Researcher: The binder covers a mostly helical patch near the N terminus of a bacterial DUF559 domain-containing protein, plus a spot further along the chain.

Target: MSALATRFLSLWKVAGGPELVAEHAFHPTRKWRFDFACKAARCAIELDGGAFLQFGGRHGRGMGMVKDCEKYRAAADLGWRIWRFTTKCITTEAVAMTAQSFRMAIKERKK

Starting binder: MTRRERLLDVFREFAEMPDEELDAEFLAFLIEDFPVSPRNKRRYIRAIKEGDPGPGRRVIREIIRELE

A model of the two together, with the target as the first chain:
Amino acid sequence: MSALATRFLSLWKVAGGPELVAEHAFHPTRKWRFDFACKAARCAIELDGGAFLQFGGRHGRGMGMVKDCEKYRAAADLGWRIWRFTTKCITTEAVAMTAQSFRMAIKERKK
Amino acid sequence: MTRRERLLDVFREFAEMPDEELDAEFLAFLIEDFPVSPRNKRRYIRAIKEGDPGPGRRVIREIIRELE
Repeated sequence: MSALATRFLSLWKVAGGPELVAEHAFHPTRKWRFDFACKAARCAIELDGGAFLQFGGRHGRGMGMVKDCEKYRAAADLGWRIWRFTTKCITTEAVAMTAQSFRMAIKERKK
Repeated sequence: MTRRERLLDVFREFAEMPDEELDAEFLAFLIEDFPVSPRNKRRYIRAIKEGDPGPGRRVIREIIRELE
């Protein structure tokens, strides 16, 4: 498990976030996976190691943007909500707010 | 479970991690955000600078005792 994933999951546990499934396949025909998902909430976590935010990788950055757009558009069509975290975004507060959003989504879906 | 109890569980997991899996810099970050005594915060930071896993684990165990 990567250091980024370990940091996120530790903060998620402290925040009382609902159980997550790693490497969740969400699409019927494409091989896309979310880094973590909560099926009860229909919410997912994507951890970005920062390659998208780095200057100087325009060609790689552009190709990554195209592939990400397809994946996230498909996820949206399938009813998923996605929270993305870069290295700088994995903070106690941001993870706690996200965990609360997942808990609220579970509550709303049980109505 | 309370936030304190969940934090305690995270520290217990770190206490049992192999040295090569322990993210000392993240643990220092985590210690700074939560009500760990200034003394234990300082002791842990000193231990990671020295690179000795034994003293660092001892401080983690004292943090666990502090949070219990």

Modeller: That surface mixes charged R7 and K13, polar S10 and T92, and hydrophobic L11 and V14. The binder meets it mainly with its first two helices. Every structure and binding effect here is predicted by computation, not measured.

Researcher: What does V10I do in the binder?

Modeller: Predicted affinity is lower. The helix 1 valine rests against target S10, K13 and V14, while the isoleucine variant has no reliable placement. The extra carbon may fit poorly, so valine stays.

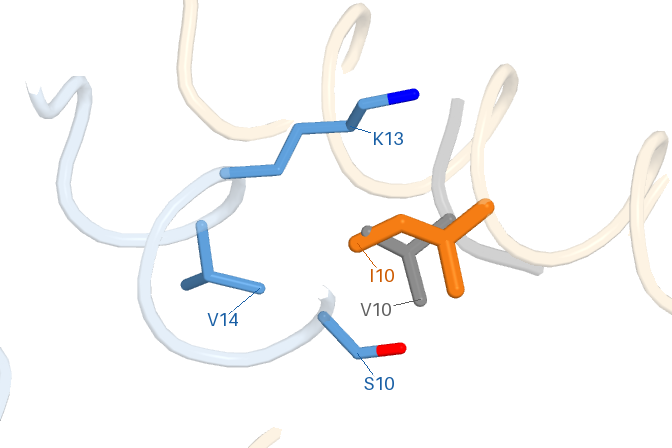
V10I beside target S10, K13 and V14, with the old side chain gray, the new one orange and target residues blue. Throughout, dashed lines are the polar contacts of just the one model drawn; the text follows the consensus of the predictions, so the two can differ.

Researcher: And D33Q, in helix 2?

Modeller: A large predicted gain, and it is carried forward. Aspartate hydrogen-bonds to target T92, whereas glutamine packs against it; binder V10 also loses contact with target V14. A longer, neutral side chain may be easier to bury here than a charged one.

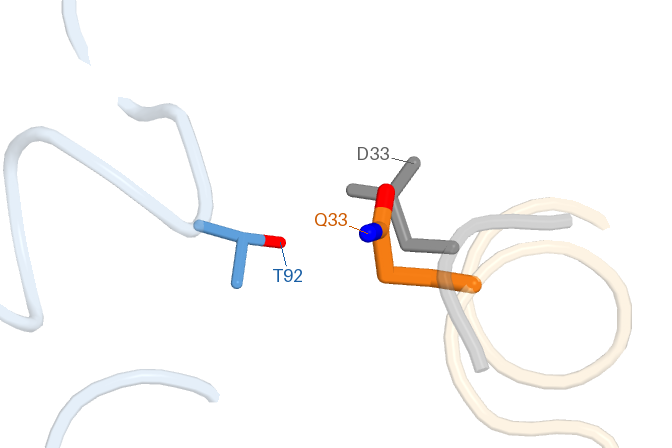
D33Q beside target T92.

Researcher: What about V10Y+M17S+F26Y?

Modeller: It is predicted to bind far worse, with no dependable pose. Binder V10 lies against target S10 and K13, M17 grazes target T6, and F26 covers target R7, S10 and L11. The tyrosines might crowd these contacts.

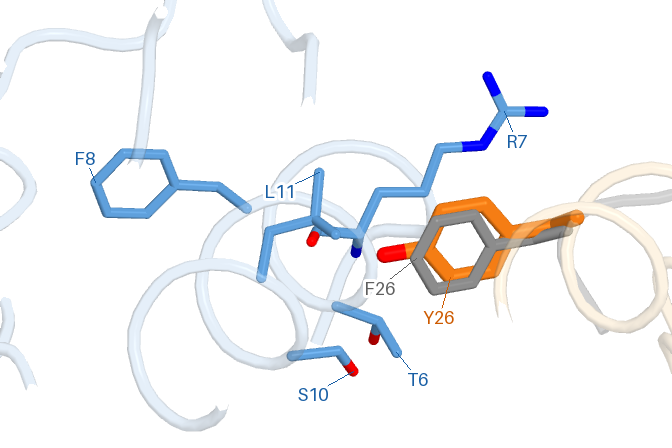
F26Y laid onto the earlier pose, near target R7, S10 and L11.

Researcher: How does F14Y+Q33D+F34Y fare?

Modeller: The predicted loss is large. Binder Y14 gains a hydrogen bond to target S10, Y34 keeps phenylalanine's contacts with target V14 and T92, and D33 again bonds to T92. Undoing the glutamine probably contributes, as may a lost salt bridge between binder E25 and target R7.

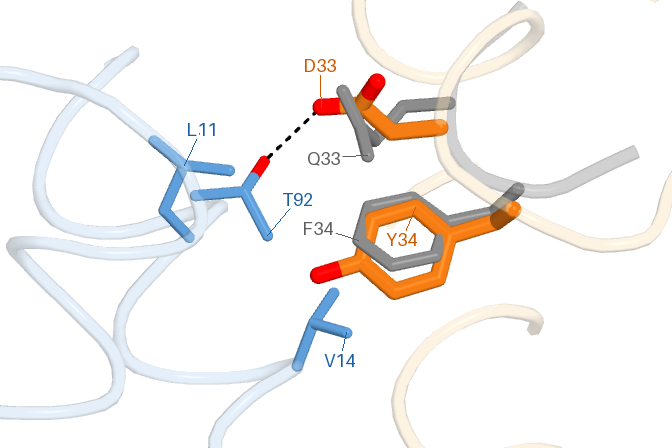
F34Y and Q33D near target L11, V14 and T92.

Researcher: And R3N+L30Q+F34V?

Modeller: It is predicted to be very damaging, and the binding mode is uncertain. Binder R3 and F34 lean on target V14, and L30 brushes target L11. Shorter or more polar replacements may leave that hydrophobic patch poorly covered.

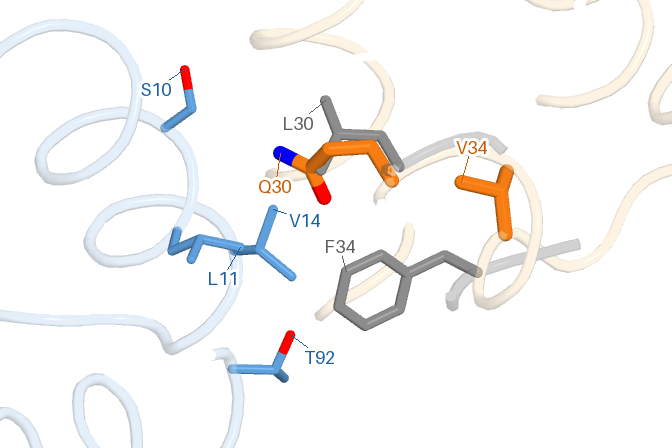
L30Q and F34V laid onto the earlier pose, near target L11, V14 and T92.

Researcher: What happens with V10Y+F14M+F26Y?

Modeller: Predicted affinity is far lower, with no trustworthy placement. Methionine replaces a ring that only skims target T6 and S10. The tyrosine pair recurs from an earlier loss, making it suspect, though neither tyrosine is isolated.

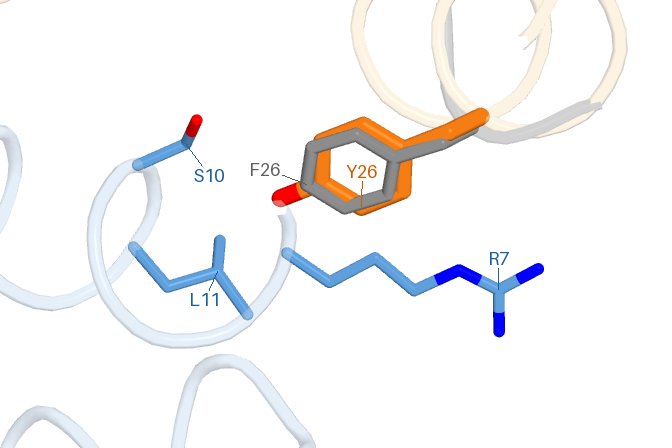
F26Y laid onto the earlier pose, beside target R7, S10 and L11.

Researcher: What about R3Q+R6Y+Q33H?

Modeller: A large predicted loss, without a settled pose. Binder R6 hydrogen-bonds to the backbone of target K13 and V14, which tyrosine is unlikely to reproduce. The other substitutions alter residues touching target V14 and T92, so the cause remains open.

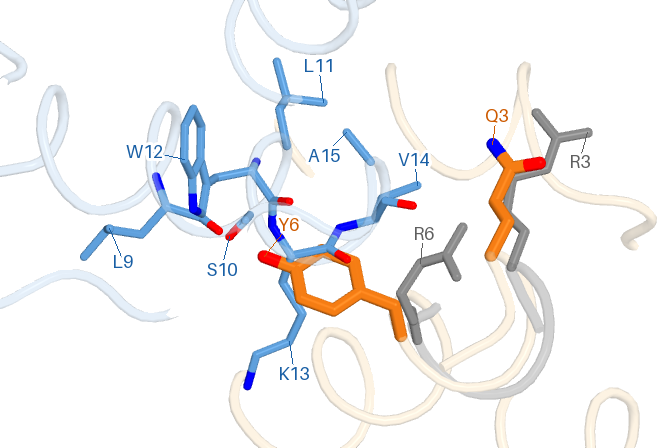
R6Y and R3Q laid onto the earlier pose, near target K13, V14 and A15.

Researcher: And R43L, in helix 3?

Modeller: It is predicted to bind much worse. Neither side chain touches the target consistently, so contacts do not explain this.

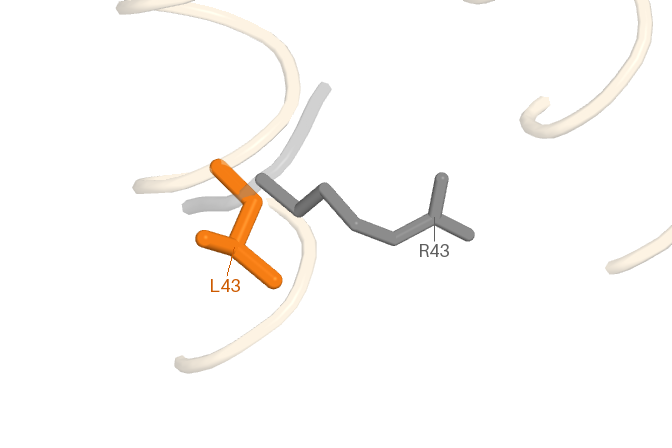
R43L, with no target residue close enough to draw.

Researcher: What does R3F do?

Modeller: It is predicted to be tolerated, with little change. Both side chains pack against target V14, suggesting that a ring can stand in for arginine's hydrocarbon stem. The best design so far keeps R3.

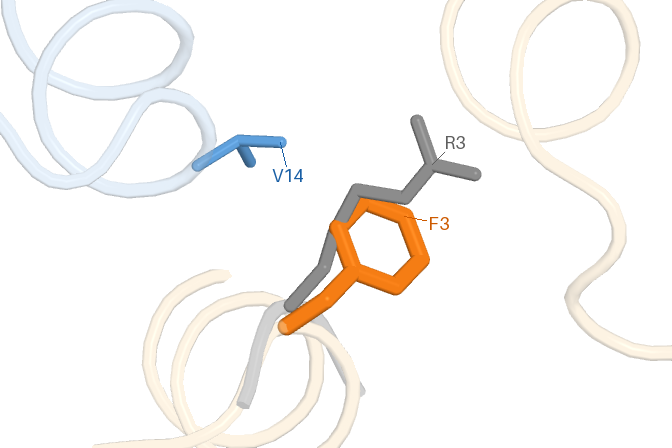
R3F beside target V14.

Researcher: How about R6L+V10S+F14Q?

Modeller: Predicted affinity drops sharply, and no convincing pose emerges. Leucine cannot make arginine's hydrogen bonds to the target backbone, while serine and glutamine put polar groups where hydrophobic ones meet target S10. Any of these could matter.

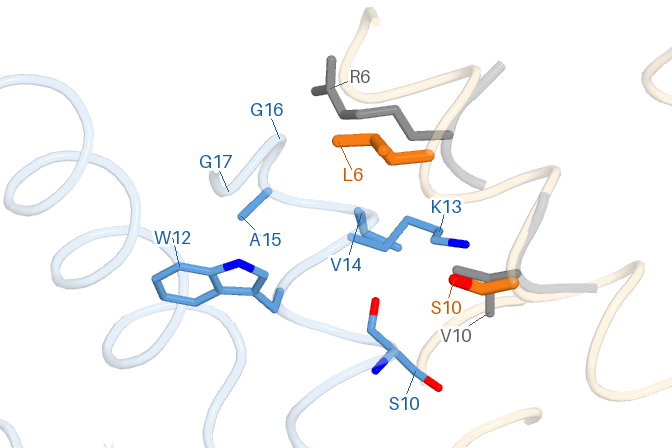
R6L and V10S laid onto the earlier pose, near target S10, K13 and V14.

Researcher: And M17Q+L30V+F34G?

Modeller: This is predicted to be highly damaging, with the placement unresolved. Binder M17 and L30 touch the target only lightly, but glycine removes the whole ring lying against target V14 and T92, a plausible source of the loss.

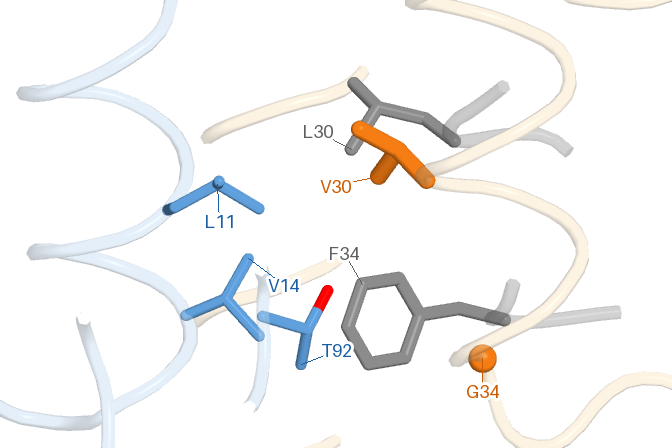
F34G and L30V near target L11, V14 and T92.

Researcher: What about R6L+E13I+F34Y?

Modeller: It is predicted to bind far worse and lacks a reliable pose. The hydrophobic replacements can supply neither binder R6's hydrogen bonds nor binder E13's salt bridge to target K13. Tyrosine also adds a hydroxyl near target V14. Their effects cannot be separated.

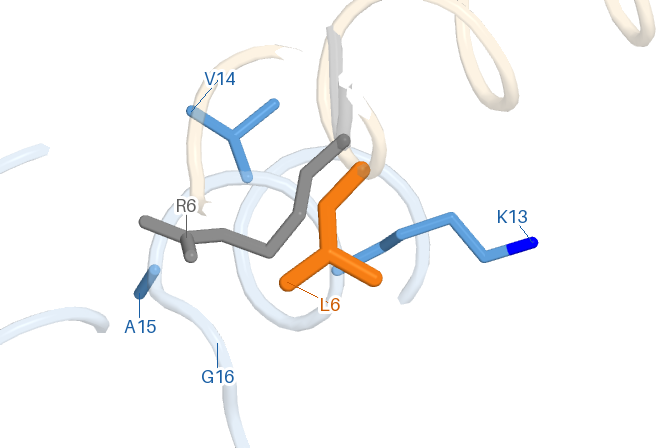
R6L laid onto the earlier pose, beside target K13, V14 and G16.

Researcher: How does D9I+D23E+L30Y fare?

Modeller: A large predicted loss. Binder I9 packs against target K13, and Y30 reaches target S10 and L11, hydrogen-bonding to the S10 backbone. However, binder positions 23 and 25 lose their salt bridges to target R7, and F26 leaves target S10 and L11. The new contacts may come at the expense of existing ones.

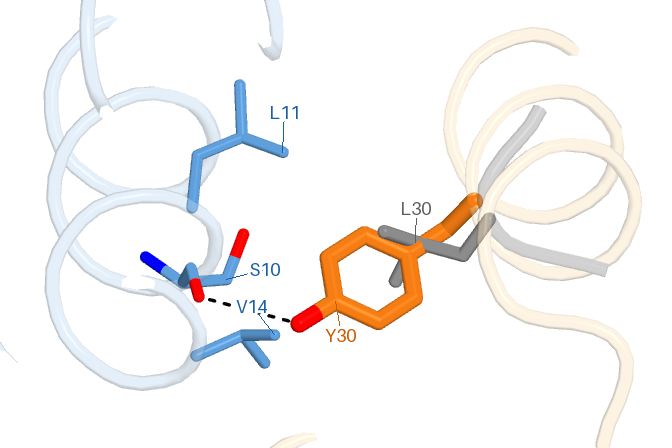
L30Y beside target S10, L11 and V14.

Researcher: And R3K+D23E+F26H?

Modeller: Predicted affinity is much lower. Binder K3 still touches target V14, but E23 lacks aspartate's salt bridge to target R7. Binder H26 hydrogen-bonds to target S10 and packs against T6 and R7, giving up L11. That polar contact may not repay the lost packing.

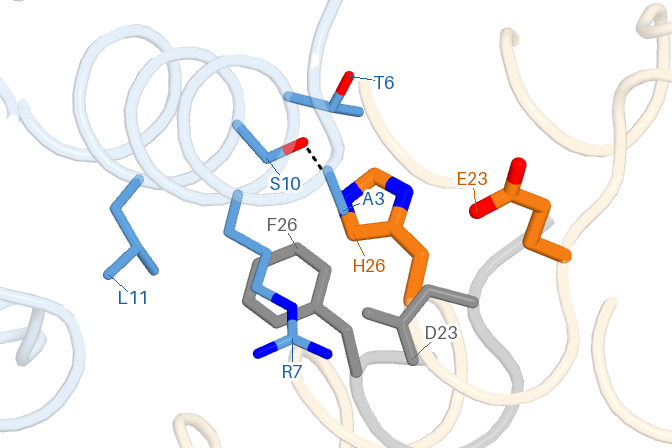
F26H and D23E near target T6, R7, S10 and L11.

Researcher: What happens with R3F+E13D+E68Q?

Modeller: It is predicted to be advantageous and becomes the best design so far. Binder F3 retains the contact with target V14, D13 retains the salt bridge to target K13, and position 68 still has no steady contact. R3F alone changes little, so the other substitutions or the combination presumably matter, but contacts do not show why.

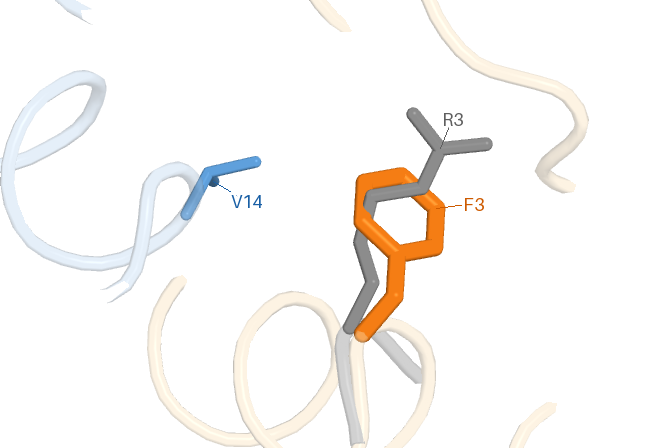
R3F against target V14.

Researcher: And D9E+D13E+D23T on that design?

Modeller: It is predicted to bind far better and is kept. Binder D9 only grazes target K13, whereas the longer E9 packs against it and forms a salt bridge alongside that of the restored E13. Binder T23 gives up the bridge to target R7. Elsewhere, binder F29 meets target R7 and Q33 meets target L11, while F26 leaves target S10 and L11 and F34 leaves target T92. Paired glutamates plausibly suit the lysine, though no substitution is isolated.

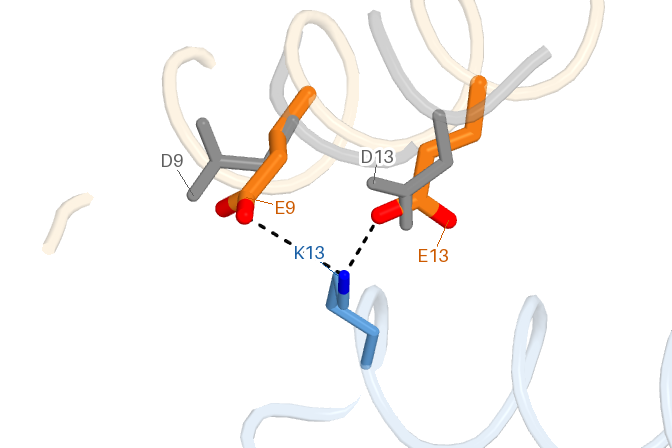
D9E and D13E beside target K13.

Researcher: Which design is best overall?

Modeller: That last variant, with R3F+D9E+D23T+D33Q+E68Q relative to the start. Its modelled interface is confident, and its predicted affinity is far higher.

Final binder: MTFRERLLEVFREFAEMPDEELTAEFLAFLIEQFPVSPRNKRRYIRAIKEGDPGPGRRVIREIIRELQ

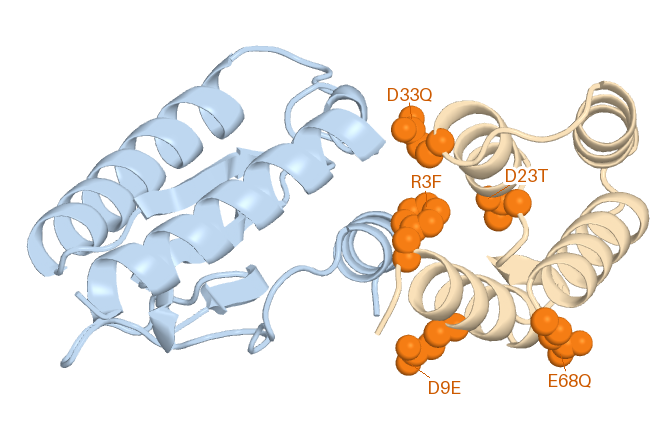
The final complex, with the target pale blue, the binder pale orange and side chains differing from the start as orange spheres.

Researcher: What does this target want from a binder?

Modeller: The predictions favor hydrophobic cover for target L11 and V14, supplied by binder F3, L7, V10, F29 and F34, with polar partners around it. Binder R6 hydrogen-bonds to the target backbone, and E9 and E13 pair with target K13. Binder F26 and F29 pack against target R7, where the salt bridge from position 23 appears dispensable. The clearest single preference is glutamine over aspartate at binder position 33, which finally packs against target L11 and T91 and hydrogen-bonds to T92.

The predictions argue against isoleucine at binder position 10 and leucine at 43. They also discourage replacing binder R6, F26 or F34, though that evidence comes only from combined substitutions.